The target is the bacterial large ribosomal subunit protein bL21.

Target sequence: MYAVVVTGGKQYKVTEGDVLFVEKLDAEVDAAIELDNVLAISKDNGEFVVGKPVVEGAKVTAKVLKQGKAKKVVVFKYKPKKHYRKKQGHRQPYTKIQIEKINA

Starting minibinder: DEFAEEVLEALQEMPIENAVFIVKFFLDMAKESGDKRIIRAVREAAKLLLRRAKKMGDEESEEYIEQLREILREVKKLQ

A model of the two together, with the target as the first chain:
């Protein structure tokens, strides 16, 4: 069984047991969470459900494994304008989760 | 036929980013099952979103246009 969920404005295709890196969630490590913004489900029996905009009553439960930040990424596309430029280091915050159950 | 109409209706209410993701999700399912309802839904949804992406006319939309054209090529192979 697969589901499409949205969390932190990003989409993820998930199945039970998956380990994902998602946009930061405000939850403690080892906490159980529910992802209820479910857009689509593919069931093992061949049934398909699409939300309007969400699949009502569907929930995906997960466990928080880690709160972290990604490595810095530096991309040069244009030369910066001269003189005063503050150093920019950006590490995208993330939450590592493990999908426990898709409740459809 | 009814499934395709439900998919198109749902996608009209979504940001294009979410809609393209859903069409890719259904394309994967069509590849695995060969289900004609899903194949039709993917084809019609990709056409709708391609028209929508072309109307946006910005750099972000170019990536969606490329993805949607690839989806259409892939779904054609599933006949």
């Amino acid at each position: 069984m697969y589901a499409v969920v949205v969390t932190g404005g990003k989409q993820y295709k998930v199945t039970e047991g998956d380990v994902l890196f998602v946009e930061k969630l405000d939850a403690e490590v080892d906490a159980a969470i529910e992802l209820d913004n479910v857009l689509a489900i593919s069931k093992d029996n061949g049934e398909f459900v699409v939300g309007k905009p969400v699949v009502e009553g569907a929930k995906v439960t997960a466990k928080v494994l880690k709160q972290g930040k990604a490595k810095k990424v530096v991309v040069f596309k244009y030369k910066p304008k001269k003189h005063y430029r503050k150093k920019q280091g950006h590490r995208q915050p993330y939450t590592k989760i493990q999908i426990e159950k898709i409740n459809a | 036929d009814e499934f395709a109409e439900e998919v198109l209706e749902a996608l009209q209410e979504m940001p294009i980013e979410n809609a393209v993701f859903i069409v890719k999700f259904f394309l994967d399912m069509a590849k695995e099952s060969g289900d004609k309802r899903i194949i039709r839904a993917v084809r019609e949804a990709a056409k709708l979103l391609l028209r929508r992406a072309k109307k946006m006319g910005d750099e972000e939309s170019e990536e969606y246009i490329e993805q949607l054209r690839e989806i259409l090529r892939e779904v054609k192979k599933l006949q």

Nothing here is measured: the structures are computed, and every effect on binding is a prediction from how the modelled interface is judged.

## Mutant 1

Q: What happens if we edit the binder's asparagine 18 to aspartate, in helix 2?

A: The edit is predicted to weaken binding. Asn18 hydrogen-bonds to the target's Gln11 and rests against both that residue and Leu39. Asp18 keeps the hydrogen bond and the Leu39 contact but loses the packing with Gln11. A charge beside a hydrophobic leucine may be harder to accommodate than a neutral amide. The starting design remains the incumbent, our best so far.

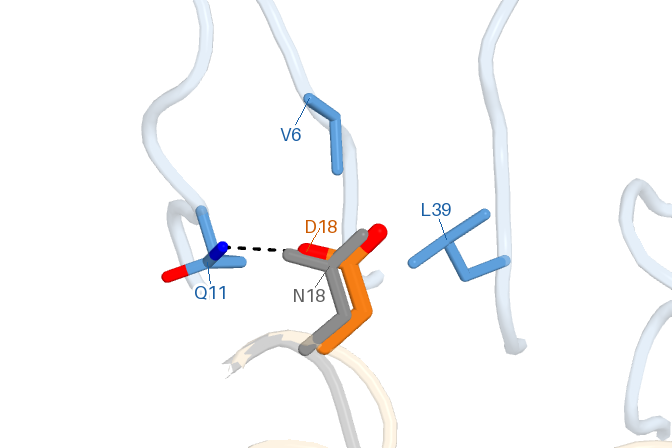
Asparagine 18 to aspartate, with the old side chain gray, the new one orange, and the target's Val6, Gln11 and Leu39 blue. In every panel, a dashed line is a polar contact in that particular model; the discussion ignores those that don't recur across predictions.

## Mutant 2

Q: What about serine 33 to threonine, farther along the binder's helix 2?

A: Predicted binding is stronger, and this mutant becomes the incumbent. Neither side chain keeps up a contact with the target, so the effect is presumably indirect. Elsewhere, the binder's Phe26 gains the target's Phe48 and Met29 gains Tyr2, while binder Glu6 leaves target Lys52. The added methyl group may shift how the helix sits.

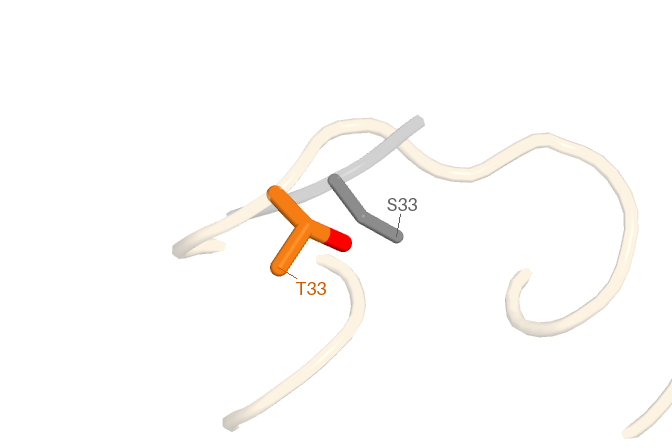
Serine 33 to threonine, with no target residue near enough to draw.

## Mutant 3

Q: How does the binder fare with valine 7 to isoleucine and glutamate 9 to aspartate in helix 1, plus methionine 14 to valine in the following loop?

A: It is a poorer predicted binder, so the incumbent stays. Ile7 settles against the target's Val50, which Val7 only grazes. However, Asp9 loses the salt bridge to target Lys52, and Val14 loses methionine's contact with target Pro53. Both replacements are shorter, so lost reach is a plausible cause, though their shares cannot be separated.

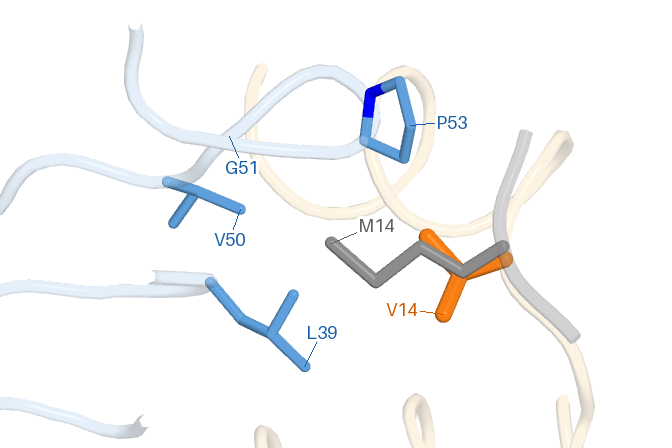
Methionine 14 to valine, with the target's Leu39, Val50, Gly51 and Pro53.

## Mutant 4

Q: Suppose we edit all three helices, with glutamate 13 to aspartate, aspartate 28 to asparagine and isoleucine 38 to leucine?

A: Predicted binding is about the same, and the incumbent holds. Asp13 gives up a faint touch on the target's Lys52 and Pro53, and neutral Asn28 loses the salt bridge to target Lys13. Leu38 meets target Phe48 as isoleucine does. The binder's Arg37 also reaches Phe48, while its Met14 leaves Pro53. Either the losses matter little or the gain offsets them.

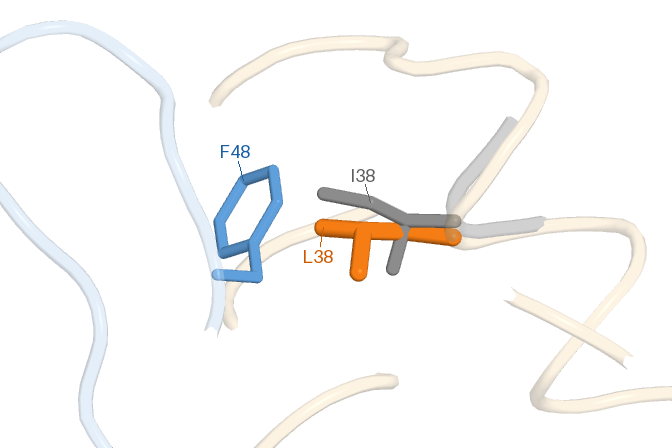
Isoleucine 38 to leucine, with the target's Phe48.

## Mutant 5

Q: What does asparagine 18 to aspartate do now that the binder carries Thr33?

A: It is again computed to be unfavorable and is dropped. Both side chains hydrogen-bond to the target's Gln11 and lie against Leu39, although the binder's Met29 loses target Tyr2. The local contacts do not explain the result; the added charge remains a suspect.

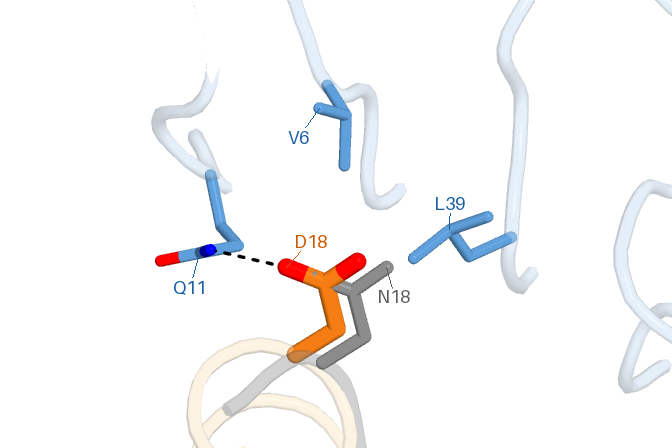
Asparagine 18 to aspartate, with the target's Val6, Gln11 and Leu39.

## Mutant 6

Q: What follows from phenylalanine 3 to leucine in helix 1, with isoleucine 22 to valine and phenylalanine 26 to isoleucine in helix 2?

A: Together they are predicted to strengthen binding, and all three are carried forward. Leu3 and Ile26 keep the contacts with the target's Phe48. Position 26 lets go of target Val50, but Val22 picks it up while retaining Leu39. The binder's Val7 gains Phe48 and Glu13 gains Pro53, whereas Met29 loses Tyr2. Smaller hydrophobic side chains may let the helices nestle against this nonpolar patch, but no single edit can claim the credit.

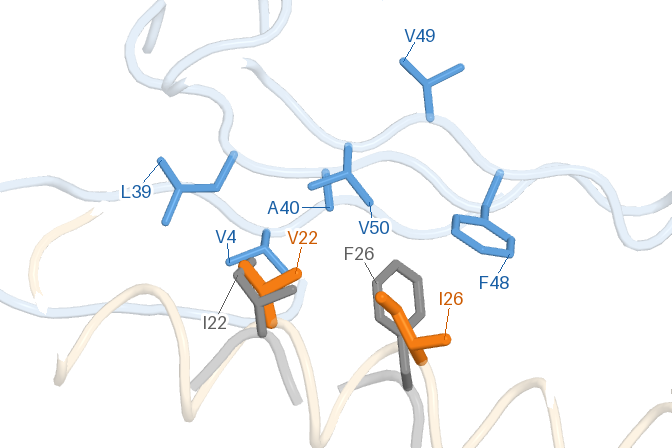
Isoleucine 22 to valine and phenylalanine 26 to isoleucine, with target residues including Leu39, Phe48 and Val50.

## Mutant 7

Q: Now take phenylalanine 25 to tyrosine and methionine 29 to glutamine in helix 2, with isoleucine 38 to leucine in helix 3. What is the effect?

A: Predicted binding is much weaker, leaving the incumbent in place. The binder's Phe25 spans the target's Tyr2, Ala3, Val4, Lys13, Ala40, Ile41 and Ser42; Tyr25 retains only Tyr2, Val4 and Lys13. Gln29 hydrogen-bonds to target Ser42 but abandons Phe48, as do the binder's residues 3, 7 and 38. Binder Glu17 also loses its hydrogen bond to target Gln11. The new polar groups probably suit this largely hydrophobic surface poorly.

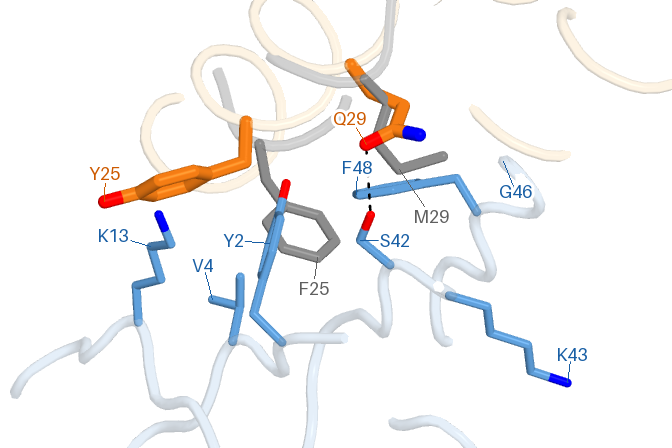
Phenylalanine 25 to tyrosine and methionine 29 to glutamine, with target residues including Tyr2, Val4, Lys13, Ser42 and Phe48.

## Mutant 8

Q: Where do leucine 3 to arginine, isoleucine 26 to glutamate and methionine 29 to phenylalanine take us?

A: To a far poorer predicted binder, which is set aside. All three original side chains touch the target's Phe48. Arg3 turns to a salt bridge with target Glu47, and Phe29 lies against Tyr2 and Ser42. Glu26 stays beside Phe48 and hydrogen-bonds to Tyr2 and Ser42. Binder Val7 and Val22 gain target Val50 and Ala40 respectively, while Glu13 loses Pro53. The new polar bonds apparently cannot repay the loss of hydrophobic cover around Phe48.

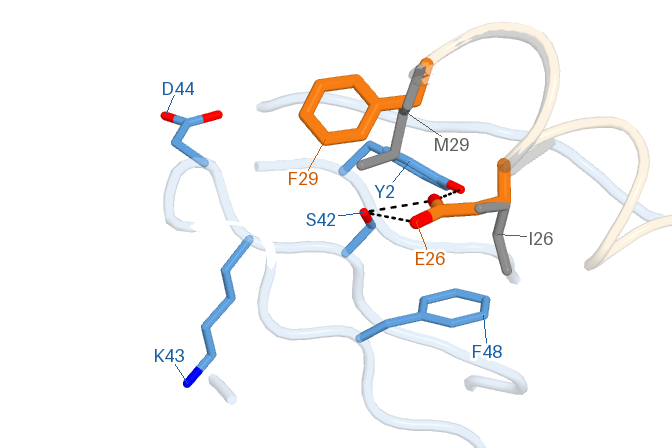
Methionine 29 to phenylalanine and isoleucine 26 to glutamate, with the old binder laid onto the new pose and target residues including Tyr2, Ser42 and Phe48.

## Mutant 9

Q: What comes of valine 7 to serine alone, in the binder's helix 1?

A: This edit is predicted to weaken binding sharply and is not kept. Val7 leans on the target's Phe48, whereas Ser7 meets Val50 instead. The binder's Glu13 and Met14 both lose target Pro53, although Glu17 gains packing with Gln11 and Val22 with Ala40. A small hydroxyl side chain likely fills this greasy spot poorly, letting helix 1 shift.

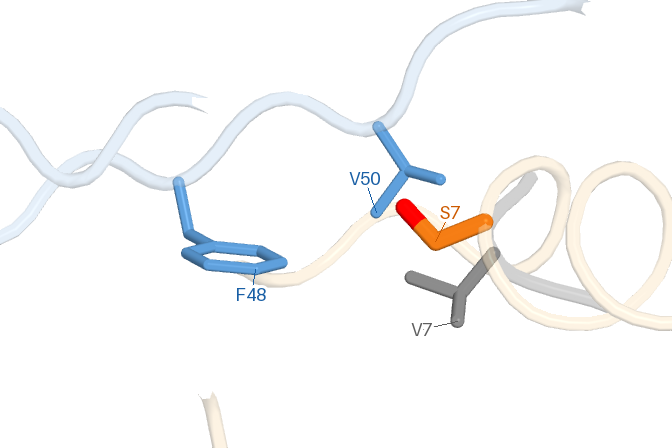
Valine 7 to serine, with the target's Phe48 and Val50.

## Mutant 10

Q: And next door, glutamate 6 to aspartate?

A: Predicted binding is essentially unchanged, so the incumbent stands. Either acid merely brushes the target's Lys52, which may be why length matters little here.

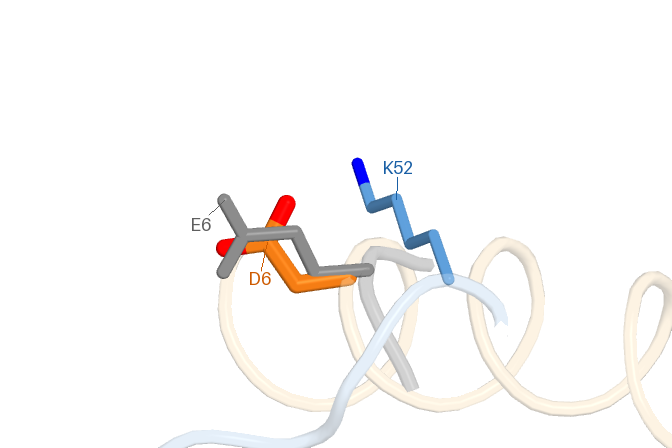
Glutamate 6 to aspartate, with the target's Lys52.

## Mutant 11

Q: What about glutamate 13 to aspartate by itself, at the end of helix 1?

A: The edit is computed to be roughly neutral and is not adopted. Glu13 lies along the target's Lys52 and Pro53, while the shorter Asp13 only skims Pro53. That packing seems to contribute little.

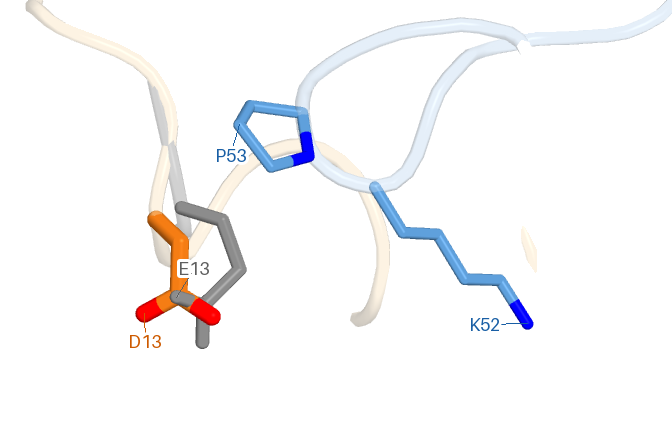
Glutamate 13 to aspartate, with the target's Lys52 and Pro53.

## Mutant 12

Q: How does helix 1 respond to alanine 10 to methionine?

A: Predicted binding is far weaker, and we keep the incumbent. Both side chains touch the target's Val50 and Lys52, so the contacts offer no explanation. Perhaps the helix passes so close to the target here that methionine crowds it.

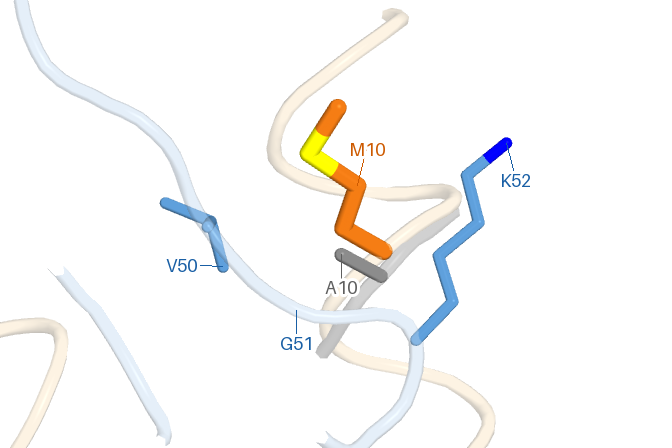
Alanine 10 to methionine, with the target's Val50, Gly51 and Lys52.

## Mutant 13

Q: What if helix 2 receives glutamate 17 to alanine, asparagine 18 to leucine and aspartate 28 to glycine?

A: The set is computed to be strongly unfavorable and is discarded. Ala17 and Leu18 cannot make the side-chain hydrogen bonds to the target's Gln11, although Leu18 sits against Gln11 and Leu39. Gly28 loses the salt bridge to target Lys13, and binder Glu13 slips off Pro53. Mutant 4 tolerates losing that bridge, so suspicion falls more on leaving Gln11 unpartnered, or on glycine loosening the helix.

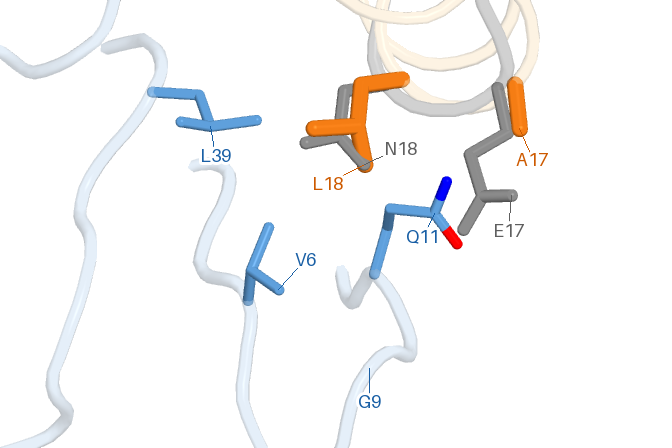
Asparagine 18 to leucine and glutamate 17 to alanine, with the target's Val6, Gly9, Gln11 and Leu39.

## Mutant 14

Q: What do glutamate 6 to aspartate, alanine 10 to glycine and methionine 29 to isoleucine do together?

A: They give a better predicted binder, our new incumbent. Asp6 turns a glancing contact into a salt bridge with the target's Lys52. Gly10 trades alanine's packing for light contact along target Val50 through Pro53, and Ile29 adds target Gly46 to Ser42 and Phe48. Binder Met14 gains target Leu39, while Glu17 loses its hydrogen bond to Gln11. Since Asp6 alone is neutral, the gain probably involves the other edits, perhaps with glycine letting helix 1 approach more closely.

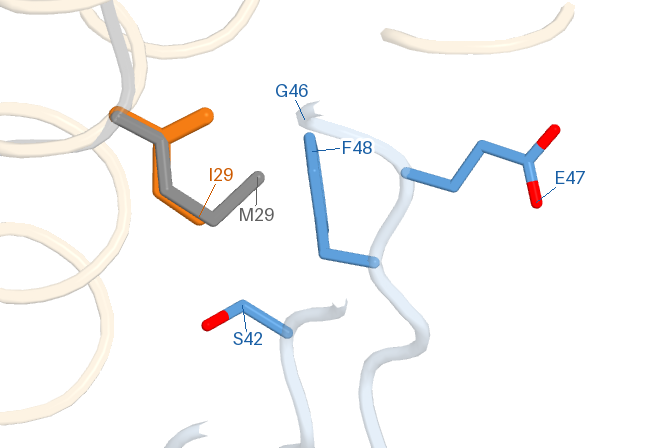
Methionine 29 to isoleucine, with the target's Ser42, Gly46, Glu47 and Phe48.

## Mutant 15

Q: How do glutamate 9 to asparagine, phenylalanine 25 to isoleucine and isoleucine 29 to valine compare?

A: They are predicted to weaken binding greatly, so none is kept. Asn9 loses the target's Lys52, salt bridge included. Ile25 keeps Tyr2, Val4 and Lys13 and gains Phe48, but releases Ala40 through Ser42. Val29 holds only Phe48. The binder's Leu3 and Val7 leave Phe48, and Phe21 leaves Lys13. The smaller side chains likely underfill the interface, though the lost charge may also count.

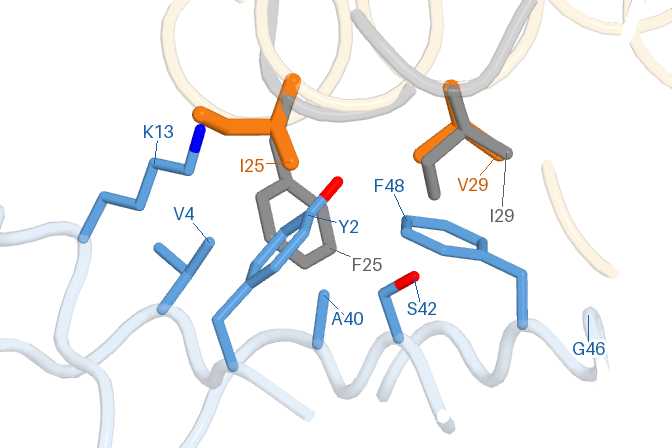
Phenylalanine 25 to isoleucine and isoleucine 29 to valine, with target residues including Tyr2, Val4, Lys13, Ala40, Ser42 and Phe48.

## Mutant 16

Q: What about phenylalanine 25 to aspartate on its own?

A: It is computed to be highly unfavorable, and the incumbent remains. The mutant cannot be placed reliably on the target, so its contacts are unknown. Replacing a broad ring with a small charge presumably removes a central anchor on the target's strands.

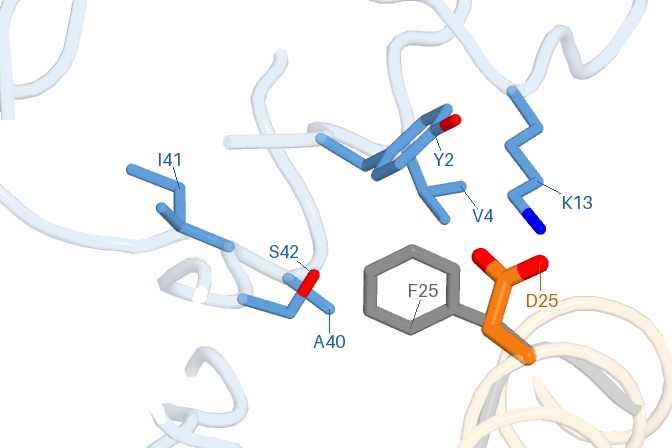
Phenylalanine 25 to aspartate, with the mutant laid onto the earlier design's pose beside the target's Tyr2, Val4, Lys13, Ala40, Ile41 and Ser42.

## Mutant 17

Q: What results from glutamate 13 to methionine, asparagine 18 to aspartate and isoleucine 38 to valine?

A: Predicted binding hardly moves, and the incumbent stays. Each replacement keeps its predecessor's target partners: Lys52 and Pro53 for Met13, Gln11 and Leu39 for Asp18, and Phe48 for Val38. The earlier cost of Asp18 may be offset here, or absent in this background.

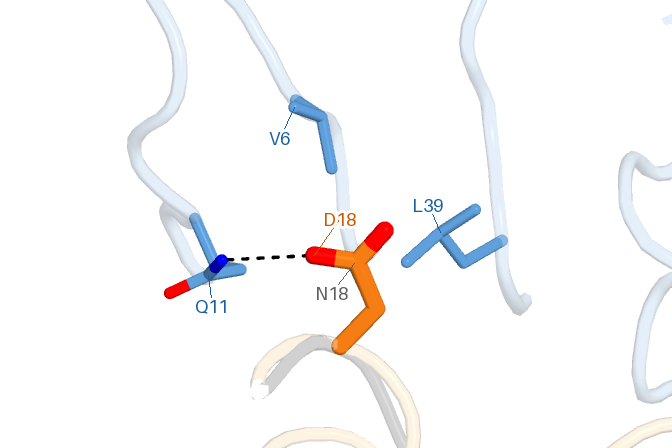
Asparagine 18 to aspartate, with the target's Val6, Gln11 and Leu39.

## What the predictions favor

The best design overall is mutant 14, which also carries the edits of mutants 2 and 6. Its interface is confidently modelled, and its predicted binding is far stronger than the starting design's.

Final sequence: DELAEDVLEGLQEMPIENAVFVVKFILDIAKETGDKRIIRAVREAAKLLLRRAKKMGDEESEEYIEQLREILREVKKLQ

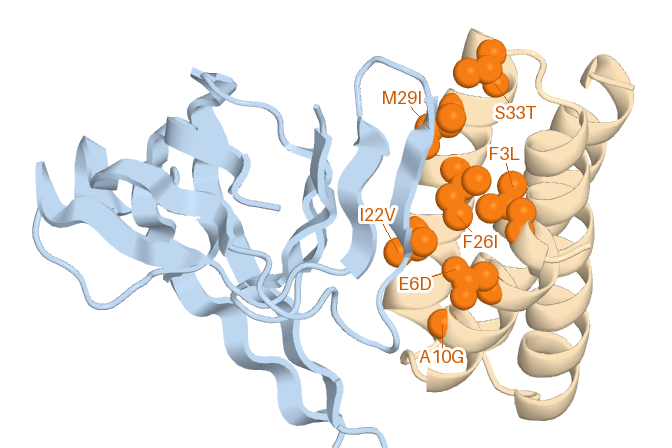
The whole final complex, with the target pale blue, the binder pale orange, and side chains that differ from the start as orange spheres.

The predictions favor a hydrophobic core on the target's strands. The binder's Phe25 covers Tyr2, Val4, Lys13 and Ala40 through Ser42, with Phe21, never edited, alongside. Medium aliphatic side chains at binder positions 3, 7, 26, 29 and 38 surround the target's Phe48, while Val22 and Met14 cover Leu39 and, respectively, Val50 and Pro53. Binder position 10 appears to need a very small residue, and threonine is preferred to serine at 33, away from the target.

Around this core, they favor the binder's Asn18 hydrogen-bonding to target Gln11, and its Asp6 and Glu9 pairing with target Lys52. Binder position 13 is tolerant, and the salt bridge from binder Asp28 to target Lys13 seems less critical. They argue against replacing Phe25, adding bulk at position 10, or putting polar groups against the target's Phe48, even when these bring new hydrogen bonds or salt bridges.